Mutating a nanobody against endoribonuclease YbeY

The target is endoribonuclease YbeY from a Verrucomicrobiota bacterium.

Target sequence: MQVQVLNRQRKHRIAAQDLARFGIDLLPRVREIARTGELPEQILVALVSDRKISAIHKQFMNLACPTDVVTFQHGEIIISVDTAARQASEYGTSLLHELRLYIAHGLLHLAGYDDHSKEGFQEMCALQEAFARDRPKLPRDK

Starting nanobody, numbered sequentially along the chain: QVQLVETGGGLVQPGGSLRLSCTASGFDFSKNAMTWYRQAPGKQRELVAVIFALDGLTNYTDSVRGRFTISRDNTKNMVYLQMNSLKPEDTAVYYCNVNGDESWGQGTQVTVSS

In silico complex, binder last:
């Protein structure tokens, strides 16, 4: 099982390897809560601009948790970095934190969660926050 | 078949405490995250807290963070919810669950009334 991050935008500086590691480290927890039988063997996270994602924004424009992620069940997660940056500014968080939330959100969709209802949305927000707020696996003083 | 039995609810005053317990069977408890949900009258179920099996990571909905603590005992197949500083808005039937499985227990009623 692999997670790769492909940066297709130039406006924001992105540590793509750190995001890929986050996704890989998150997979065992995603499996614990998966509602589908299997995750895709290969998962690609594509980091794009607002313009590139806008053709498919219609499906995600109504998210109450402020994320803008397009997920295809074959294992592709498309993330607008422009949207993540605006949300980081609005909420007083970092761009890295928001991108981690978006990756977690996409992985939850692949695991069979959806956010079409208020209840589903609240559920996904709580789970993705847990994943993004996780304690580091690296040895660090706490 | 998944079976979940919730206990420990009751009537308490605002500021009081309760400890909920959930006995789980019919699945590999030690490999699955466990979740507490609650449902207030006239509302849909909402997630309250989650605890993961792999590393014990927990999370909470914002309205209970700092007041509620989820824990688990894999040797007894039990999950717990310690609820402190209870408020009237915490009044609900509380349910435990695994992965949103359609098998639900009867829940346990928590009523916070002044």
């Amino acid at each position: 099982m692999q997670v790769q991050v492909l940066n297709r935008q130039r406006k924001h500086r992105i540590a793509a390897q750190d995001l890929a590691r986050f996704g890989i480290d998150l997979l065992p927890r995603v499996r614990e809560i998966a509602r589908t039988g299997e995750l895709p063997e290969q998962i690609l996270v594509a980091l794009v601009s607002d313009r590139k994602i806008s053709a498919i924004h219609k499906q995600f424009m109504n998210l109450a948790c402020p994320t803008d992620v397009v997920t295809f069940q074959h294992g592709e997660i498309i993330i607008s970095v422009d949207t993540a940056a605006r949300q980081a500014s609005e909420y007083g968080t970092s761009l890295l934190h928001e991108l981690r939330l978006y990756i977690a959100h996409g992985l939850l969709h692949l695991a069979g969660y959806d956010d079409h209802s208020k209840e589903g949305f609240q559920e996904m927000c709580a789970l993705q926050e847990a994943f993004a707020r996780d304690r580091p696996k690296l040895p660090r003083d706490k | 078949q998944v079976q979940l039995v919730e206990t420990g609810g009751g009537l308490v005053q605002p500021g009081g405490s309760l400890r909920l317990s959930c006995t789980a069977s019919g699945f590999d408890f030690s490999k699955n995250a466990m979740t507490w949900y609650r449902q207030a009258p006239g509302k849909q179920r909402e997630l309250v807290a989650v605890i993961f099996a792999l590393d014990g990571l927990t999370n909470y909905t914002d309205s209970v963070r700092g007041r509620f603590t989820i824990s688990r005992d894999n040797t007894k197949n039990m999950v717990y919810l310690q609820m402190n500083s209870l408020k009237p808005e915490d009044t609900a039937v509380y349910y435990c669950n695994v992965n949103g499985d359609e098998s639900w227990g009867q829940g346990t009623q928590v009523t916070v009334s002044s």

All structures and binding outcomes here come from computed predictions of the interface, not from measurement.

Q: What happens in the first step, which changes the binder's Asn99 to Val in CDR3?

A: Predicted binding is greatly reduced. Asn99 hydrogen-bonds to the backbone of target Glu32, rests against target Ile33 and has a backbone hydrogen bond with target Arg35. With valine, the model cannot place the binder reliably, perhaps because this side chain cannot donate a hydrogen bond.

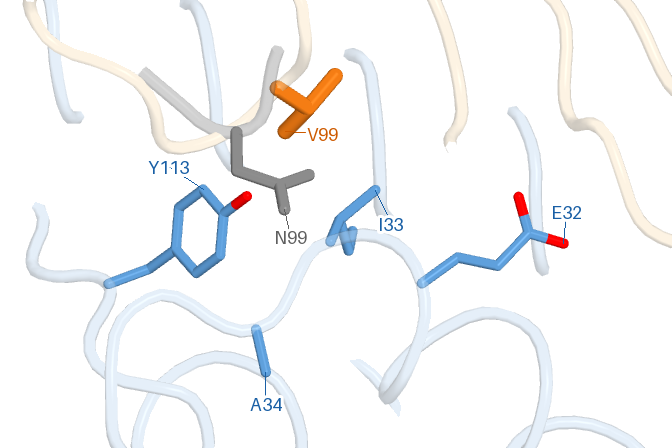
Asn99 to Val, with the old side chain gray, the new one orange, and target Glu32, Ile33, Ala34 and Tyr113 blue. Throughout, dashed lines are the polar contacts of just the one model drawn; the description keeps to bonds found in a majority of the models.

Q: How does Phe52 to Asn, in the binder's CDR2, fare?

A: It ranks far worse than the starting design. The phenylalanine ring lies against target Arg29, Glu32, Ile33 and Phe131. A small polar amide probably cannot cover that surface, and the modelled complex becomes uncertain.

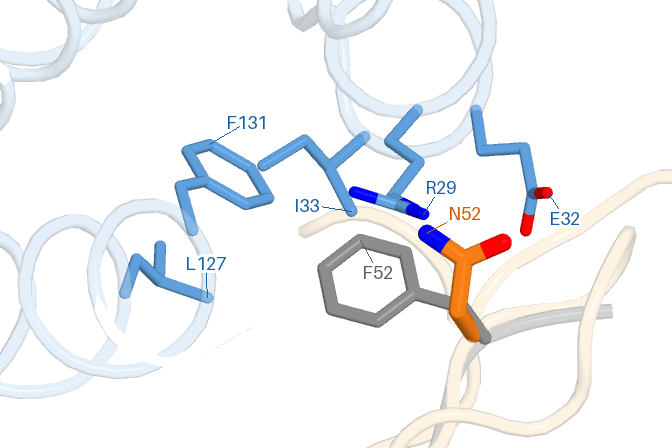
Phe52 to Asn, laid onto the earlier pose, with target Arg29, Glu32, Ile33 and Phe131.

Q: What about Phe52 to His at the same position?

A: This ranks worse, so Phe52 stays. Histidine keeps a flat ring, which may explain why it costs less than asparagine. It is still smaller and more polar than phenylalanine, and no dependable binding arrangement emerges.

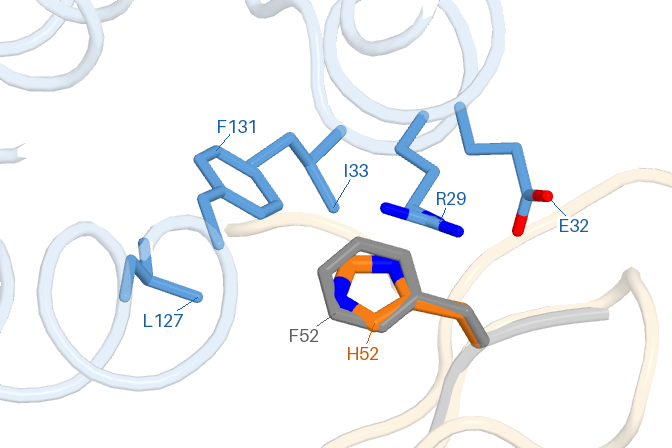
Phe52 to His, laid onto the earlier pose, with target Arg29, Glu32, Ile33 and Phe131.

Q: What does Leu57 to Gly do in the binder's CDR2?

A: Predicted binding is improved, and this becomes the best design so far. Leucine lies against target Arg29 and Ala130, whereas glycine only grazes Arg29. Target Leu127 now meets binder Leu47 instead of Val50, and binder Phe52 loses contact with target Ile33. Removing the side chain may let the binder settle differently, though the contacts alone do not explain the gain.

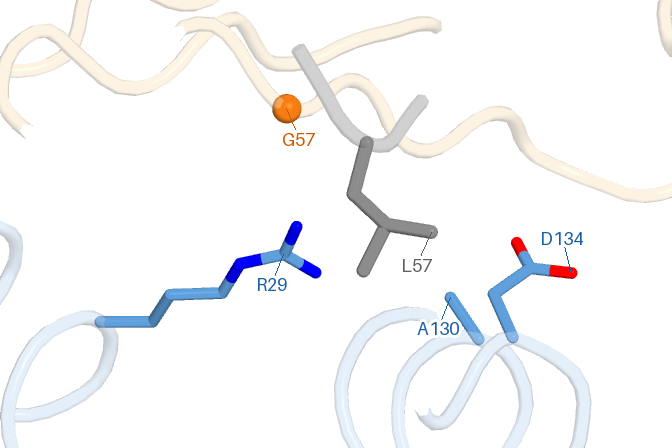
Leu57 to Gly, with target Arg29, Ala130 and Asp134.

Q: With Gly57 carried forward, what follows from changing the binder's Asn99 to Met?

A: The mutation is computed to be strongly unfavorable, and the binder's placement is uncertain. Methionine could in principle pack against target Ile33, but it cannot replace the amide's hydrogen bond to the backbone of target Glu32.

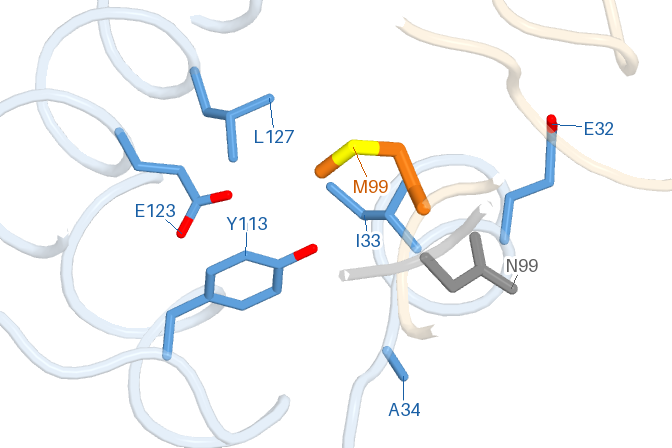
Asn99 to Met, with target Glu32, Ile33, Ala34, Tyr113, Glu123 and Leu127.

Q: How does the binder respond to Asp55 to Pro in CDR2?

A: It is far less likely to bind, by the model. Asp55 forms a salt bridge with target Arg29. Proline removes the charge and constrains the loop backbone, and either change could explain why no reliable complex is found.

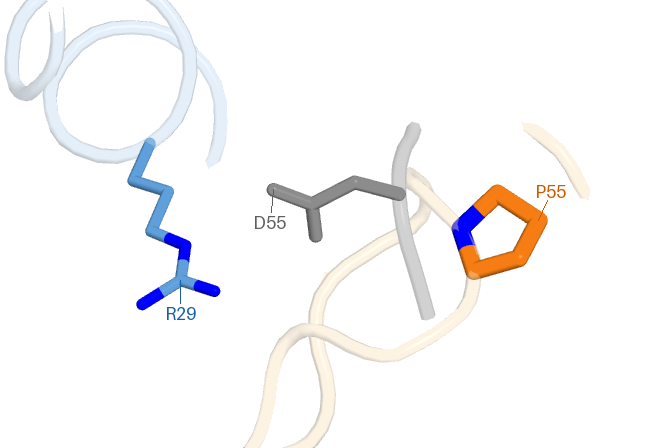
Asp55 to Pro, laid onto the earlier pose, with target Arg29.

Q: What is the effect of Asn99 to Thr in the binder's CDR3?

A: It ranks far worse than the best design so far, with no trustworthy fit. Threonine is polar, but its short, branched side chain may not reach the backbone of target Glu32 as asparagine does. Polarity alone seems insufficient.

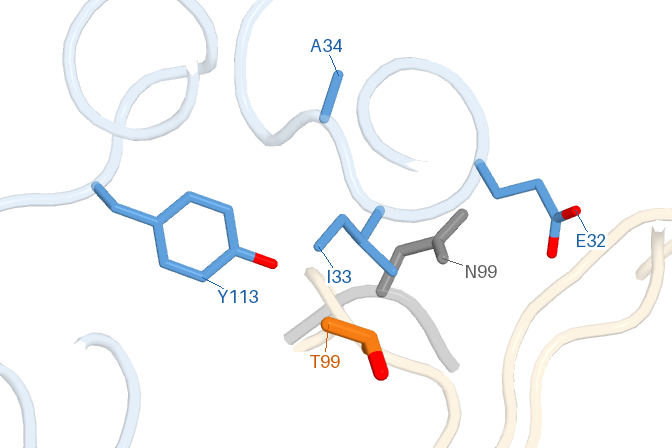
Asn99 to Thr, with target Glu32, Ile33, Ala34 and Tyr113.

Q: What happens when a step changes the binder's Asn32 to Asp in CDR1?

A: Predicted binding is sharply reduced. Binder Asn32 only brushes target Glu32, yet the mutation leaves the docking uncertain. Aspartate is nearly the same shape, so repulsion between its negative charge and the glutamate is a plausible cause.

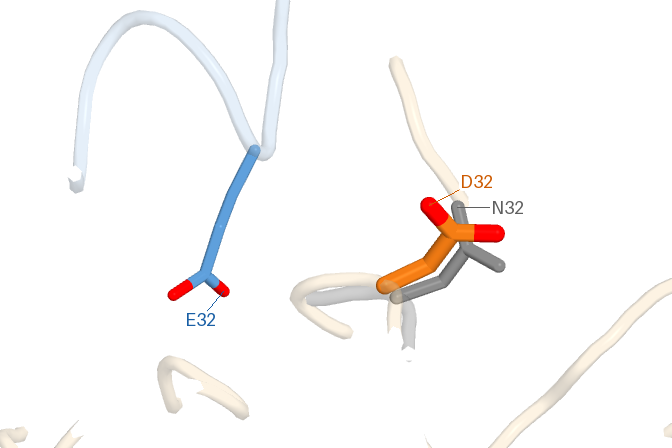
Binder Asn32 to Asp, with target Glu32.

Q: How does Phe52 to Leu, in the binder's CDR2, compare?

A: It ranks far worse, and the model finds no convincing arrangement. In the best design so far, the ring contacts target Arg29, Glu32 and Phe131. Leucine is hydrophobic but has no flat aromatic face, which suggests that shape matters here too.

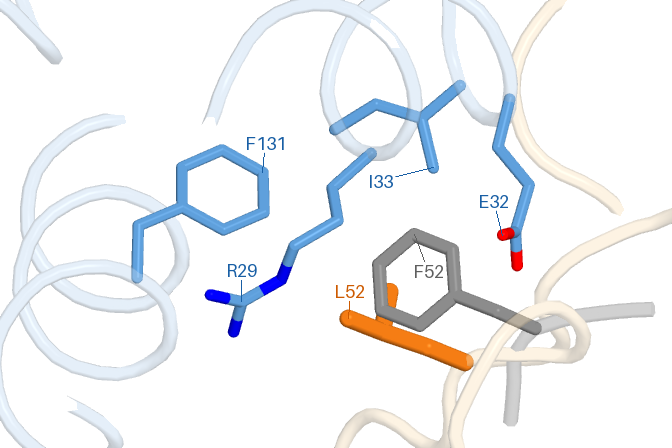
Phe52 to Leu, with target Arg29, Glu32, Ile33 and Phe131.

Q: What does Asn99 to Arg do in the binder's CDR3?

A: Predicted binding is greatly improved, and Arg99 joins Gly57 in the best design so far. Where asparagine hydrogen-bonds to the backbone of target Glu32, arginine bonds to the backbones of target Arg31, Glu32 and Ala34. It keeps the packing against target Ile33 and makes a backbone hydrogen bond with target Arg35. Elsewhere, binder Arg45 gains a salt bridge with target Glu119.

A target helix ends at Ile33, and such ends leave backbone carbonyls exposed. Arginine's reach, positive charge and hydrogen-bond donors probably suit that setting.

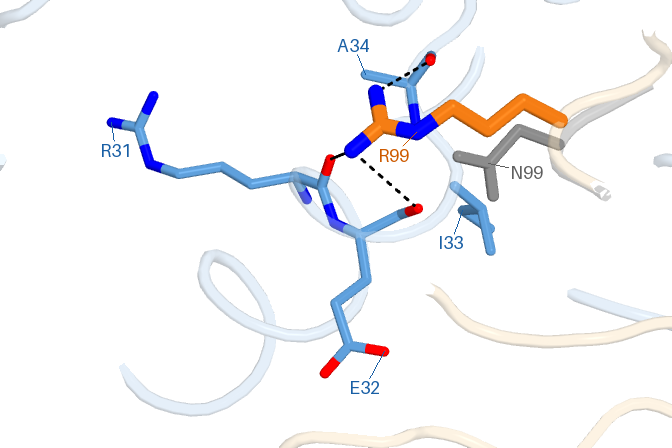
Asn99 to Arg, with target Arg31, Glu32, Ile33 and Ala34.

Q: On this design, how does Asp55 to Tyr in the binder's CDR2 fare?

A: It is computed to be highly unfavorable and gives no dependable complex. A bulky, neutral tyrosine cannot keep the salt bridge with target Arg29. Proline also removes that charge, so both results point to the value of the acidic group.

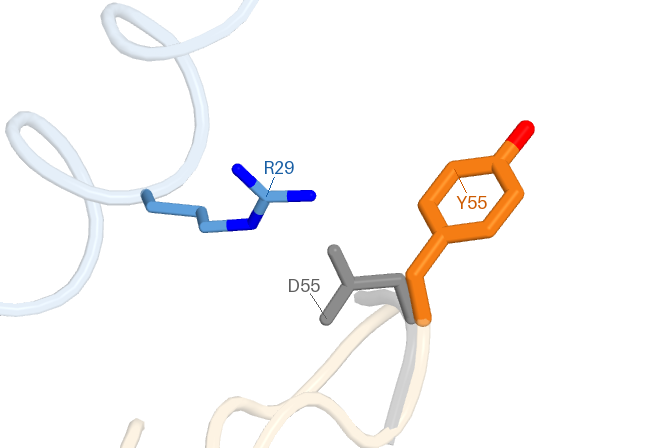
Asp55 to Tyr, laid onto the earlier pose, with target Arg29.

Q: What comes of Asn32 to His in the binder's CDR1?

A: The design ranks far worse. Both side chains make only glancing contact with target Glu32. However, binder Arg99 loses its hydrogen bonds to the backbones of target Glu32 and Ala34, and binder Tyr37 loses its bond to target Arg35. The larger ring may disturb neighboring residues, so charge is probably not the only constraint at this position.

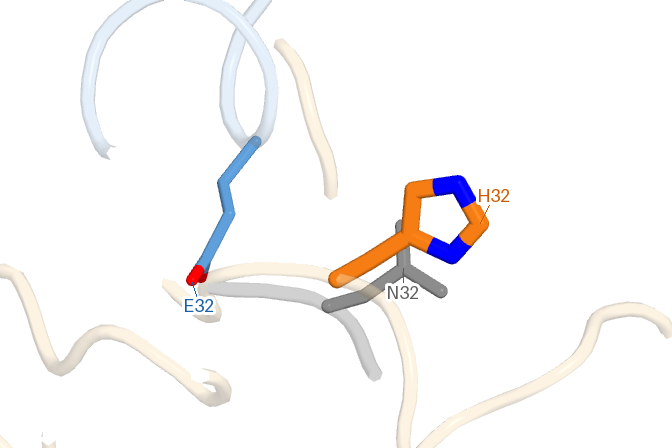
Binder Asn32 to His, with target Glu32.

Q: What is the result of Leu54 to Val in the binder's CDR2?

A: The binder is more likely to bind, by the model, and Val54 is carried forward. Valine keeps leucine's contact with target Pro28 and its backbone hydrogen bond to target Glu32. Both Val54 and binder Arg99 now also pack against that glutamate, suggesting that the shorter side chain allows a closer fit.

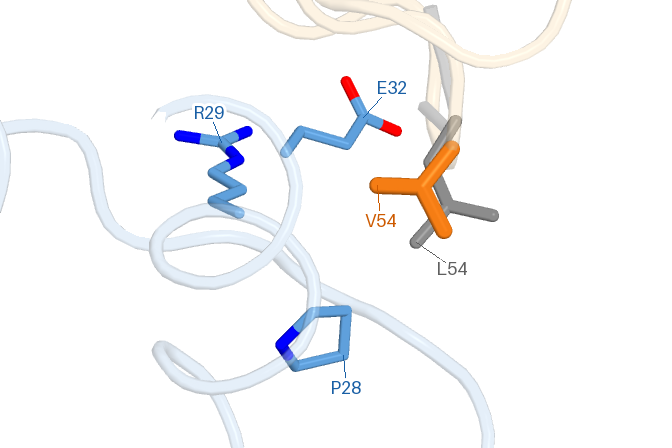
Leu54 to Val, with target Pro28, Arg29 and Glu32.

Q: How does Ala33 to Ile, in the binder's CDR1, turn out?

A: Predicted binding is greatly reduced, and the binder has no clear placement. Ala33 hydrogen-bonds through its backbone to target Glu32. Isoleucine offers the same backbone, but its bulk may prevent the close approach that bond needs.

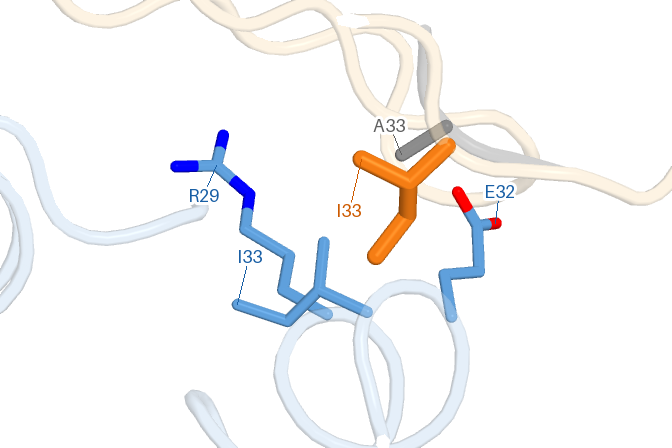
Binder Ala33 to Ile, laid onto the earlier pose, with target Arg29, Glu32 and Ile33.

Q: What does Arg99 to Tyr do in the binder's CDR3?

A: It ranks far worse and yields no reliable complex, so Arg99 stays. Tyrosine is large, but its neutral hydroxyl probably cannot reproduce arginine's bonds to the backbones of target Arg31, Glu32 and Ala34.

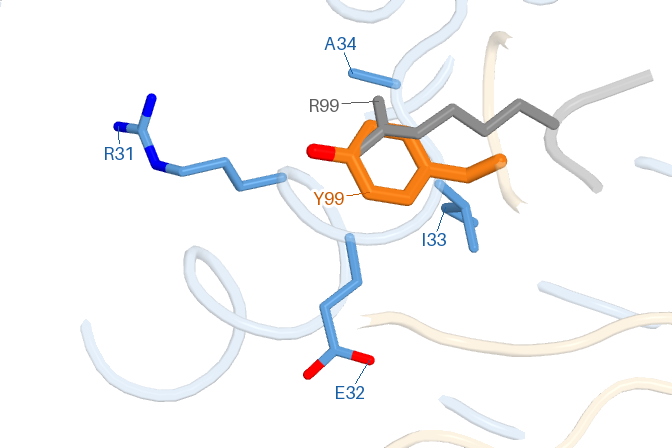
Arg99 to Tyr, with target Arg31, Glu32, Ile33 and Ala34.

The best design overall combines Leu57 to Gly, Asn99 to Arg and Leu54 to Val. It ranks far better than the start, and its interface is predicted with confidence.

Final sequence: QVQLVETGGGLVQPGGSLRLSCTASGFDFSKNAMTWYRQAPGKQRELVAVIFAVDGGTNYTDSVRGRFTISRDNTKNMVYLQMNSLKPEDTAVYYCNVRGDESWGQGTQVTVSS

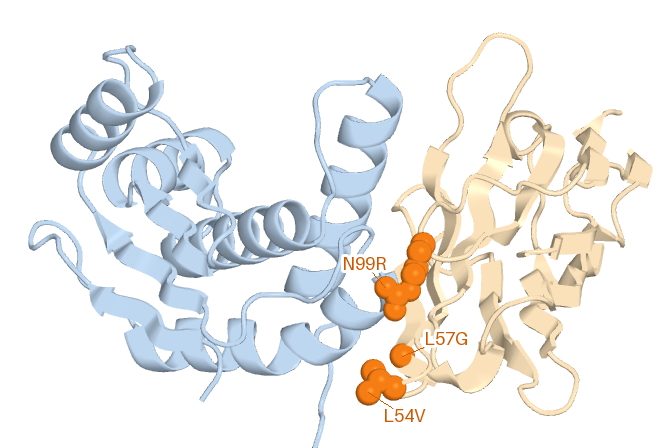
The whole final complex, with the target pale blue, the binder pale orange and the side chains that differ from the start as orange spheres.

The predictions favor a binder that fits closely around the target stretch from Pro28 to Arg35. On the binder, that means arginine at 99 to bond with the helix end, phenylalanine at 52 to cover target Arg29, Glu32 and Phe131, and aspartate at 55 to pair with target Arg29. Valine at 54 and glycine at 57 are each preferred to leucine. Binder framework residues, untested by mutation, extend the modelled interface: Tyr37, Arg45, Leu47 and Asp62 meet target Glu123, Glu119, Leu127 and Arg133, respectively.

The predictions argue against valine, methionine, threonine or tyrosine at binder position 99, against asparagine, histidine or leucine at 52, and against proline or tyrosine at 55. In CDR1 they favor keeping Asn32 and Ala33, avoiding extra bulk or negative charge beside target Glu32.